The surface covered here is a mix of strand and loop. The strands offer Tyr53, His55, Ile106, Asp108, Leu131 and Leu132, and the loops around them offer Gly17, Pro18, Ser50 to Ala52, Glu70 to Arg72 and Asp126 to Leu130. So there is a greasy patch, a good deal of exposed backbone and a lot of negative charge, with Arg72 as a positive exception. The target is a carbohydrate-binding domain-containing protein from Paenibacillus, and the binder is a nanobody. No lab measurement stands behind any of this: the structures are models, and each effect was called from how well a structure prediction model rated the interface.

Target sequence: MSNDETKYVYRCGYEAGPDIRWDEVEPVGLSDTATGEAPRLSTIVRMRRSEAYVHVRFECEDDHVVATYENRDDPIYEEDVVEIFIDTAGEGTSYREYEFSPRGVIFDALIAKAPGQGPKVDTSWDDEGLLLRIERPNERLTVYDIALPIASMERPPEPGTTWRMNVYRIDDDKDGRRHFWAWSPTGAVNFHVPEKFGTVVFV
Starting nanobody: QVQLQESGGGLVQAGGSLRLSCAASGNERALSRLGWYRQAPGKEREFVAAIKIGGPTQYADSVKGRFTISRDNAKNTVYLQMNSLKPEDTAVYYCASPGGQYWGQGTQVTVSS

Residues are numbered sequentially along each chain, so the binder numbers are not a standard antibody scheme. In the starting model, the binder's Arg33 (CDR1) and Lys52 (CDR2) formed salt bridges with the target's acidic loop. Framework residues Tyr37, Glu44, Arg45, Phe47 and Trp103 covered much of the rest, and CDR3 met Leu132 through Gly99 and Gln101. Each mutant below was built on the best design so far.

The first mutant was R33Y, in CDR1. It seems that this replacement, placed in the starting design, is strongly unfavorable to predicted binding. Arg33 had formed salt bridges with the target's Asp126 and Glu128 while lying against Arg72. With Tyr33 the model could not settle on a reliable placement. Tyrosine has no positive charge to offer those two acids, which probably mattered. The arginine stayed.

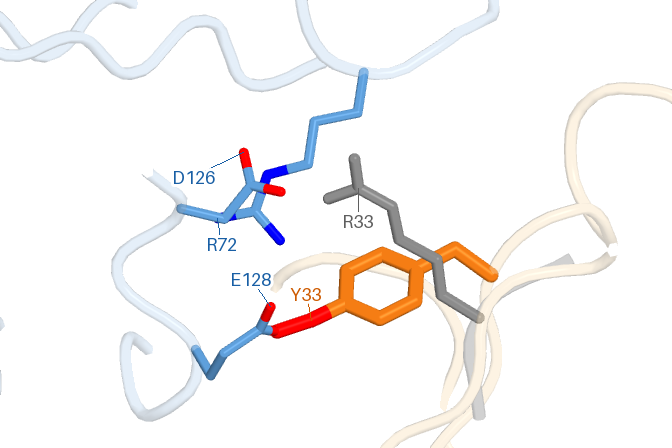
Close-up of R33Y, with the old side chain in gray, the new one in orange and target residues Arg72, Asp126 and Glu128 in blue. In every panel, a dashed line is a polar contact in that particular model; the description keeps to bonds found in a majority of the models.

The same position was then given the larger aromatic, R33W. Scored R33W. Predicted verdict: a large loss. Again the salt bridges to Asp126 and Glu128 had no replacement, and no trustworthy pose came out. Tryptophan brings more surface than tyrosine but is just as uncharged, so the likely reason is the same. The design was left unchanged.

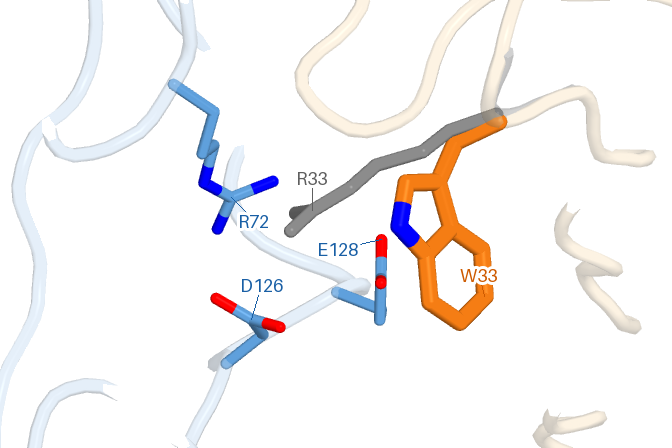
Close-up of R33W, laid onto the earlier design's pose, with target residues Arg72, Asp126 and Glu128.

Next came K52Y, in CDR2. The model's entry for K52Y lists its effect on binding as highly unfavorable. Lys52 had made a salt bridge with the target's Asp126, and the tyrosine variant gave no dependable interface to read contacts from. Losing a positive charge beside an acid is a reasonable inference for the drop. Lys52 was kept.

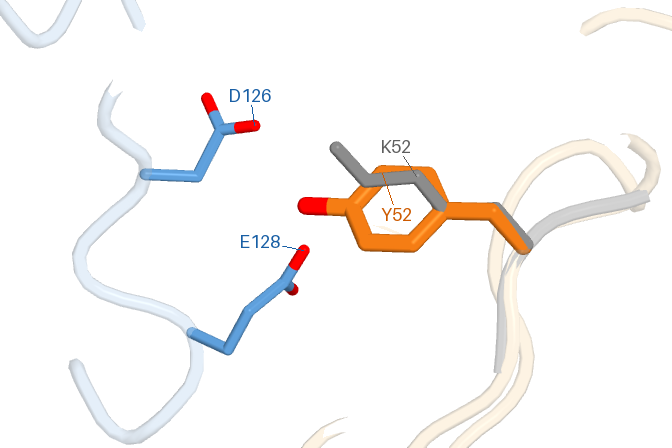
Close-up of K52Y, laid onto the earlier design's pose, with target residues Asp126 and Glu128.

G99V moved the search to CDR3. If the binder is given G99V, it will likely bind the target much worse. Gly99 had paired backbone to backbone with the target's Leu132, and with valine the model lost confidence in the whole arrangement. Glycine has no side chain, so the added bulk may simply not have fitted so close to the target. Gly99 remained.

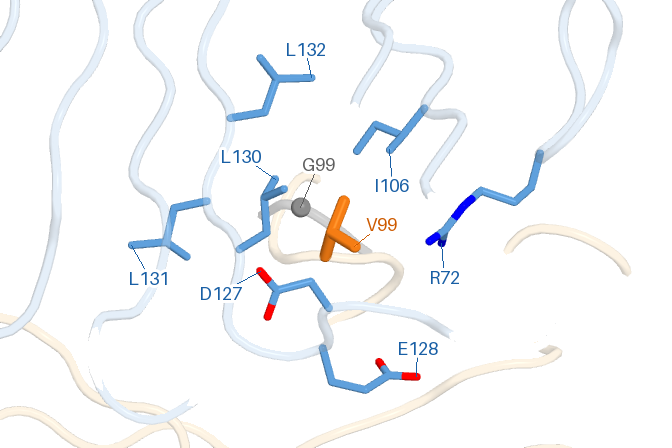
Close-up of G99V, with target residues Arg72, Ile106, Asp127, Glu128, Leu130, Leu131 and Leu132.

A50K put a long, charged side chain at a CDR2 position where alanine only grazed the target's Glu128. A50K, applied to this binder, is predicted to yield a far looser binder of the target. On charge alone, lysine near a glutamate looks sensible, yet no convincing pose emerged. Size is the more likely problem, since lysine is much larger than alanine. The alanine stayed in place.

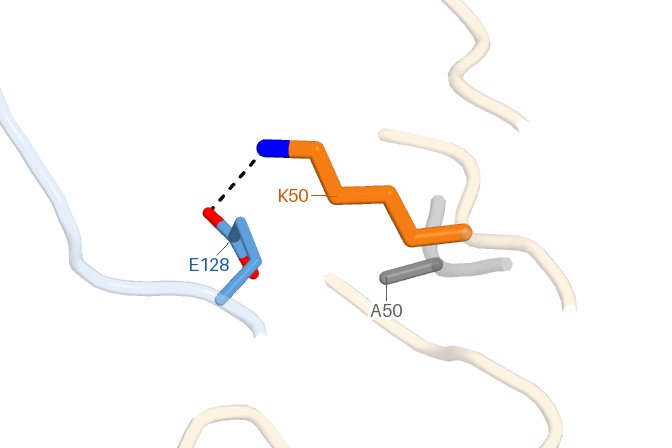
Close-up of A50K, with target residue Glu128.

Q101L was a polar-to-greasy swap in CDR3. It seems that Q101L, in the best design so far, is unfavorable to predicted binding, by a plain margin. Gln101 had hydrogen-bonded through its side chain to the backbone of the target's Leu132. Leu101 packed against Gly104 and Leu132 instead, and Arg33 gained some packing on Glu128. Leucine cannot make that side-chain hydrogen bond, and the extra packing apparently did not make up for it. The replacement was dropped.

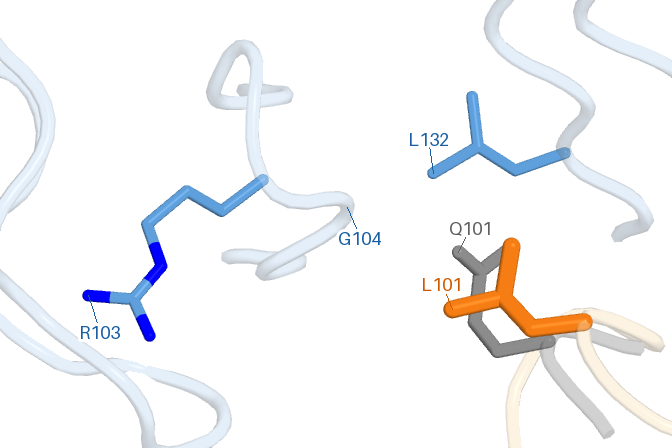
Close-up of Q101L, with target residues Arg103, Gly104 and Leu132.

Its neighbor was tried as G100A, the smallest possible addition of a side chain. Scored G100A. Predicted verdict: loss, clear but not among the largest. Gly100 had made only slight contact with the target's Leu131 and Leu132. Ala100 packed on Leu131, but Gln101 next door lost its hydrogen bond to the backbone of Leu132. The extra methyl may have shifted the loop enough to cost that bond. Gly100 was retained.

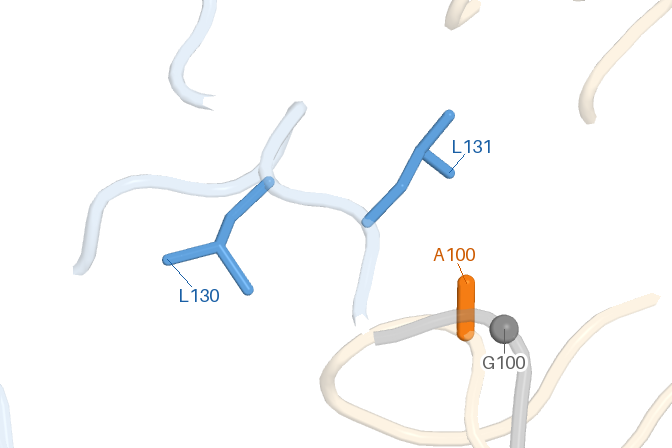
Close-up of G100A, with target residues Leu130 and Leu131.

G99E returned to the glycine that pairs with Leu132, this time with an acid. The model's entry for G99E lists its effect on binding as severely unfavorable. The backbone pairing could no longer be placed with any certainty. Glutamate adds both bulk and a charge near the greasy Ile106, Leu131 and Leu132, and either could be to blame. The glycine was kept.

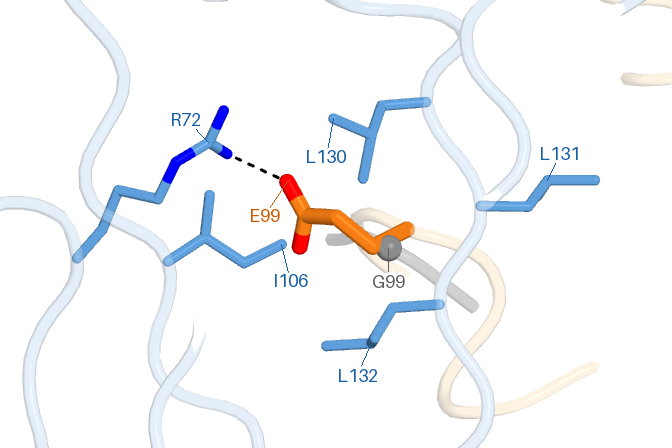
Close-up of G99E, with target residues Arg72, Ile106, Leu130, Leu131 and Leu132.

G99F tested a large aromatic at the same spot. If the binder is given G99F, it will likely bind the target worse, though this was a plain loss and not a collapse. Phe99 kept the backbone pairing with Leu132 and packed on the target's Arg72, Ile106 and Leu130. Elsewhere, Arg33 lost its salt bridge with Asp126, Tyr37 its hydrogen bond to the backbone of Glu128, and Glu44 its packing on Pro18. Fitting the ring in seems to have disturbed contacts that were worth more. The design did not change.

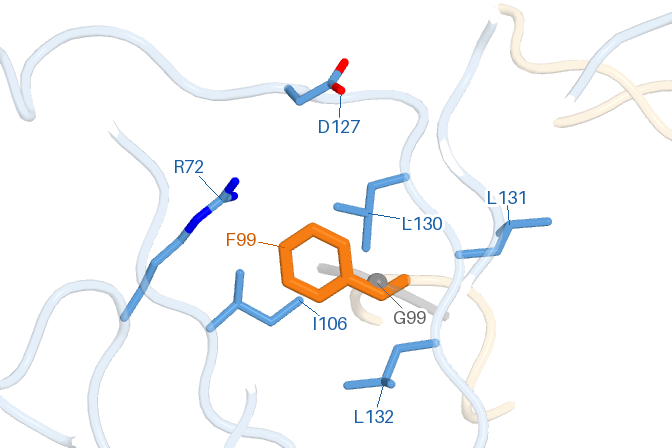
Close-up of G99F, with target residues Arg72, Ile106, Asp127, Leu130, Leu131 and Leu132.

R33K kept the positive charge in CDR1 but changed its shape. R33K, applied to this binder, is predicted to yield a looser binder of the target, by a plain margin. Lys33 still formed salt bridges with Asp126 and Glu128, and it packed on Glu128. However, Tyr37 lost its hydrogen bond to the backbone of Leu130, and Gln101 lost the one to Leu132. Charge therefore seems necessary here but not sufficient. Arg33 stayed.

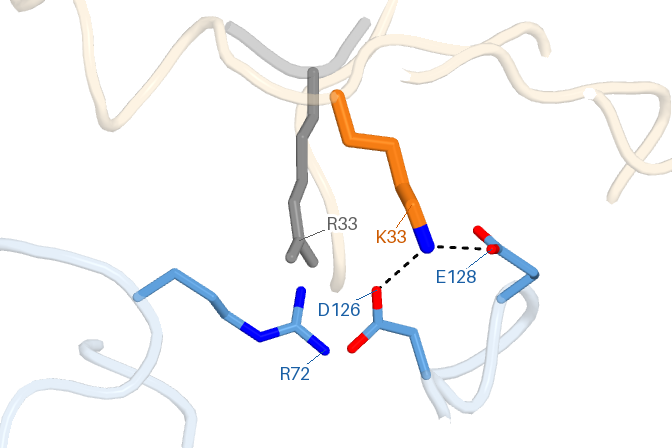
Close-up of R33K, with target residues Arg72, Asp126 and Glu128.

G99L gave that CDR3 glycine a greasy, branched side chain. It seems that G99L, in the best design so far, is very unfavorable to predicted binding. The surroundings, Ile106, Leu131 and Leu132, are greasy too, yet no reliable pose was found. Matching the chemistry did not help, which again suggests that room is the limit. Glycine was kept.

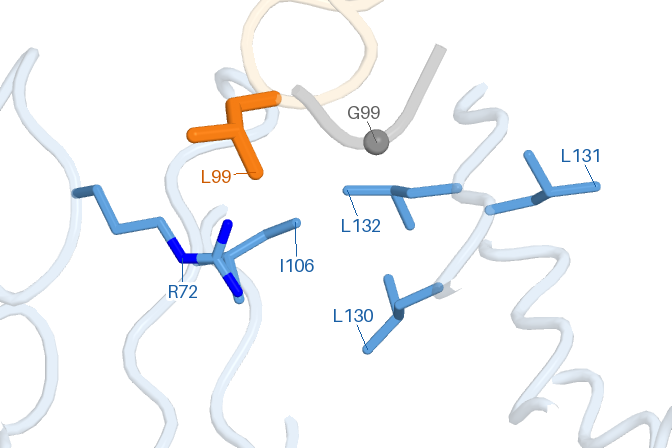
Close-up of G99L, with target residues Arg72, Ile106, Leu130, Leu131 and Leu132.

G54L changed a CDR2 residue with no steady contact to the target. Scored G54L. Predicted verdict: a large loss, with no confident interface. The contacts don't explain this one. A possible reason is that the loop needs glycine's flexibility to hold its own shape, but nothing here proves it. Gly54 was left alone.

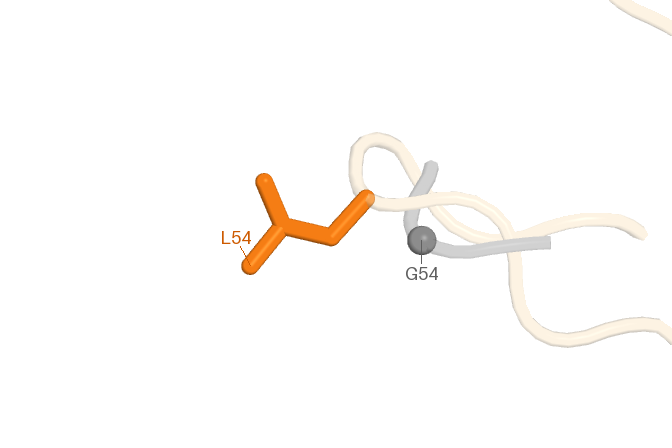
Close-up of G54L, where no target residue is close enough to be drawn.

A50D put an acid where A50K had put a base. The model's entry for A50D lists its effect on binding as strongly unfavorable. Ala50 sat lightly against the target's Glu128, and an aspartate there would bring two negative charges together. Since lysine also failed badly at this position, repulsion is unlikely to be the whole story, and a need for something small fits both results. The alanine stayed.

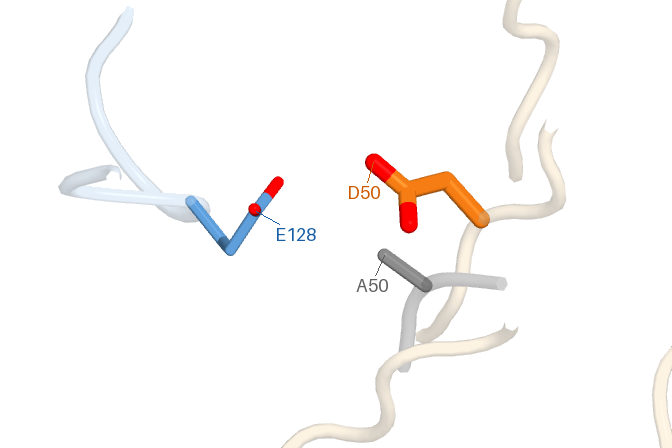
Close-up of A50D, with target residue Glu128.

K52R swapped one positive side chain for another in CDR2. If the binder is given K52R, it will likely bind the target worse, by a plain margin. Arg52 kept the salt bridge with Asp126, and no other contact change was seen, so the contacts give no reason for the drop. Lys52 was retained.

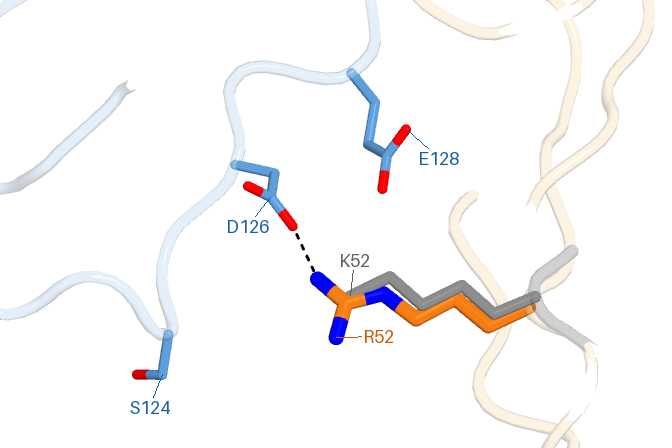
Close-up of K52R, with target residues Ser124, Asp126 and Glu128.

R29N shortened a CDR1 side chain and removed its charge. R29N, applied to this binder, is predicted to yield a tighter binder of the target, a plain improvement. Arg29 had hydrogen-bonded to the target's Asn71. Asn29 packed on Glu70 and hydrogen-bonded to the backbone of Arg72. There was a price: Glu44 lost its packing on Pro18 and its bond to His55, and Gln101 exchanged the backbone of Leu132 for that of Gly104, while packing on both residues. A short polar side chain seems to suit this stretch of exposed backbone. The mutant became the best design so far, so everything below carries Asn29.

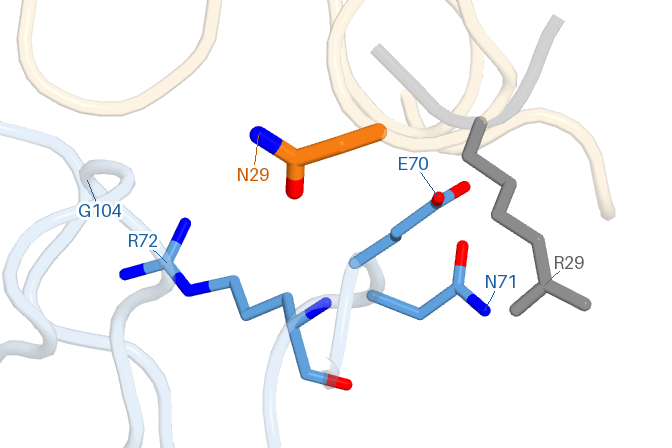
Close-up of R29N, with the old binder laid onto the new pose and target residues Glu70, Asn71, Arg72 and Gly104.

G99S was built on that design. It seems that G99S, in the best design so far, is highly unfavorable to predicted binding. Ser99 kept the backbone pairing with Leu132 and packed on it, and Glu44 regained Pro18 and His55. Gln101, though, lost its contacts with Gly104 and Leu132. Even a small side chain at 99 appears costly, although these contacts alone hardly account for so large a drop. Gly99 was kept.

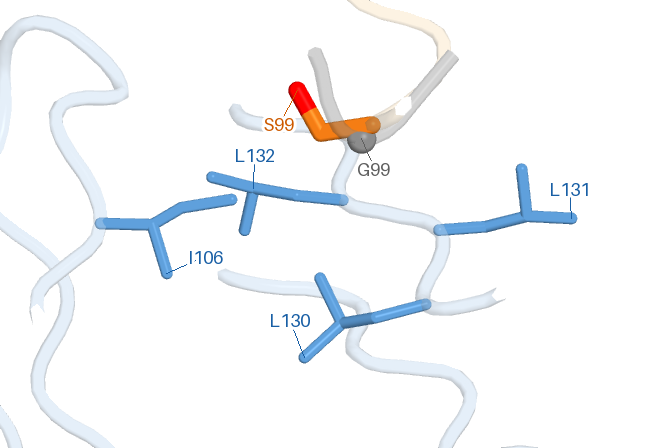
Close-up of G99S, with target residues Ile106, Leu130, Leu131 and Leu132.

P98R, one residue earlier in CDR3, replaced a proline that only brushed the target's Arg72 and Ile106. Scored P98R. Predicted verdict: gain, by a plain margin. Arg98 formed salt bridges with Asp108 and Asp126 and packed on Ile106 and Asp126. Glu44 regained Pro18 and His55, while Gln101 again lost Gly104 and Leu132. Two acids within reach of one arginine probably outweighed having Arg72, a like charge, close by. This mutant was carried forward as the new best.

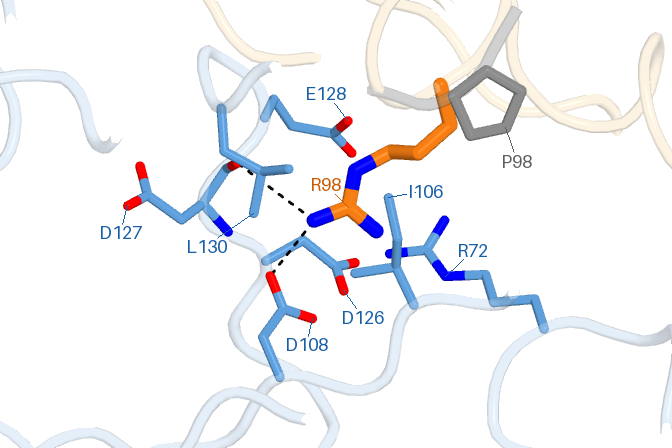
Close-up of P98R, with target residues Arg72, Ile106, Asp108, Asp126, Asp127, Glu128 and Leu130.

N29D then changed the CDR1 asparagine to its acidic counterpart. The model's entry for N29D lists its effect on binding as severely unfavorable. Asn29 had by then settled into hydrogen bonds with Asn71 and the backbone of Glu70. Asp29 still packed on Asn71 and bonded to the backbone of Arg72, but Glu44 lost contacts with Glu51 and Ala52, and Arg98 lost its packing on Ile106. A negative charge close to Glu70 is a plausible cause. Asn29 stayed.

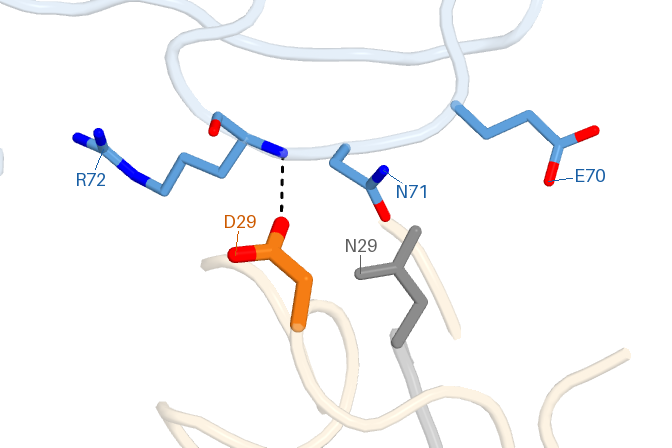
Close-up of N29D, with target residues Glu70, Asn71 and Arg72.

The best design overall was therefore the start plus R29N/P98R, predicted to be far better than where it began.

Final nanobody: QVQLQESGGGLVQAGGSLRLSCAASGNENALSRLGWYRQAPGKEREFVAAIKIGGPTQYADSVKGRFTISRDNAKNTVYLQMNSLKPEDTAVYYCASRGGQYWGQGTQVTVSS

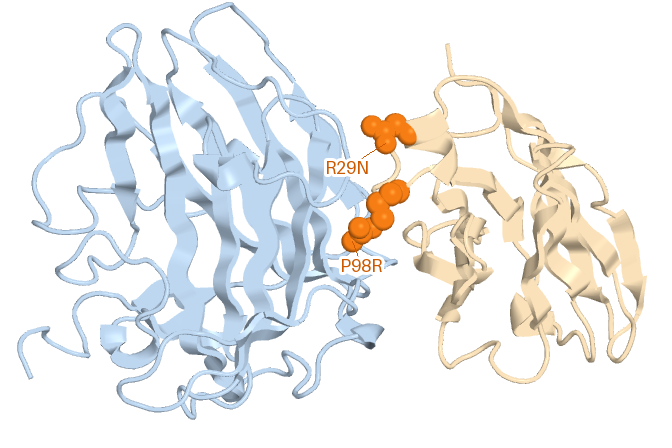
The whole final complex, with the target in pale blue, the binder in pale orange and the side chains that differ from the start as orange spheres.

What does this target want from a binder? The predictions favor positive charge against the acidic patch, in the right shape. Position 33 wants arginine: the uncharged aromatics did very badly, and lysine lost ground despite keeping its salt bridges. Position 52 wants lysine, with arginine a weaker stand-in and tyrosine much worse. Position 98 did well with arginine, which reaches Asp108 and Asp126. Position 29 favors a short, neutral, polar side chain beside Glu70 and Asn71, and an acid there is best avoided.

The predictions also favor leaving the tight spots small. Position 99 should stay glycine, since valine, leucine, phenylalanine, serine and glutamate all lost, even when the pairing with Leu132 survived. Alanine at 50 and glycine at 54 and 100 also look worth keeping, though the reason at 54 is unclear. Gln101 beat leucine in the starting design, but its contacts shifted with later changes and it makes none in the final model, so that lesson is less certain. Framework residues Tyr37, Glu44, Arg45, Phe47 and Trp103 carry much of the remaining interface. None of them was varied, so keeping them is a cautious default and not a tested result.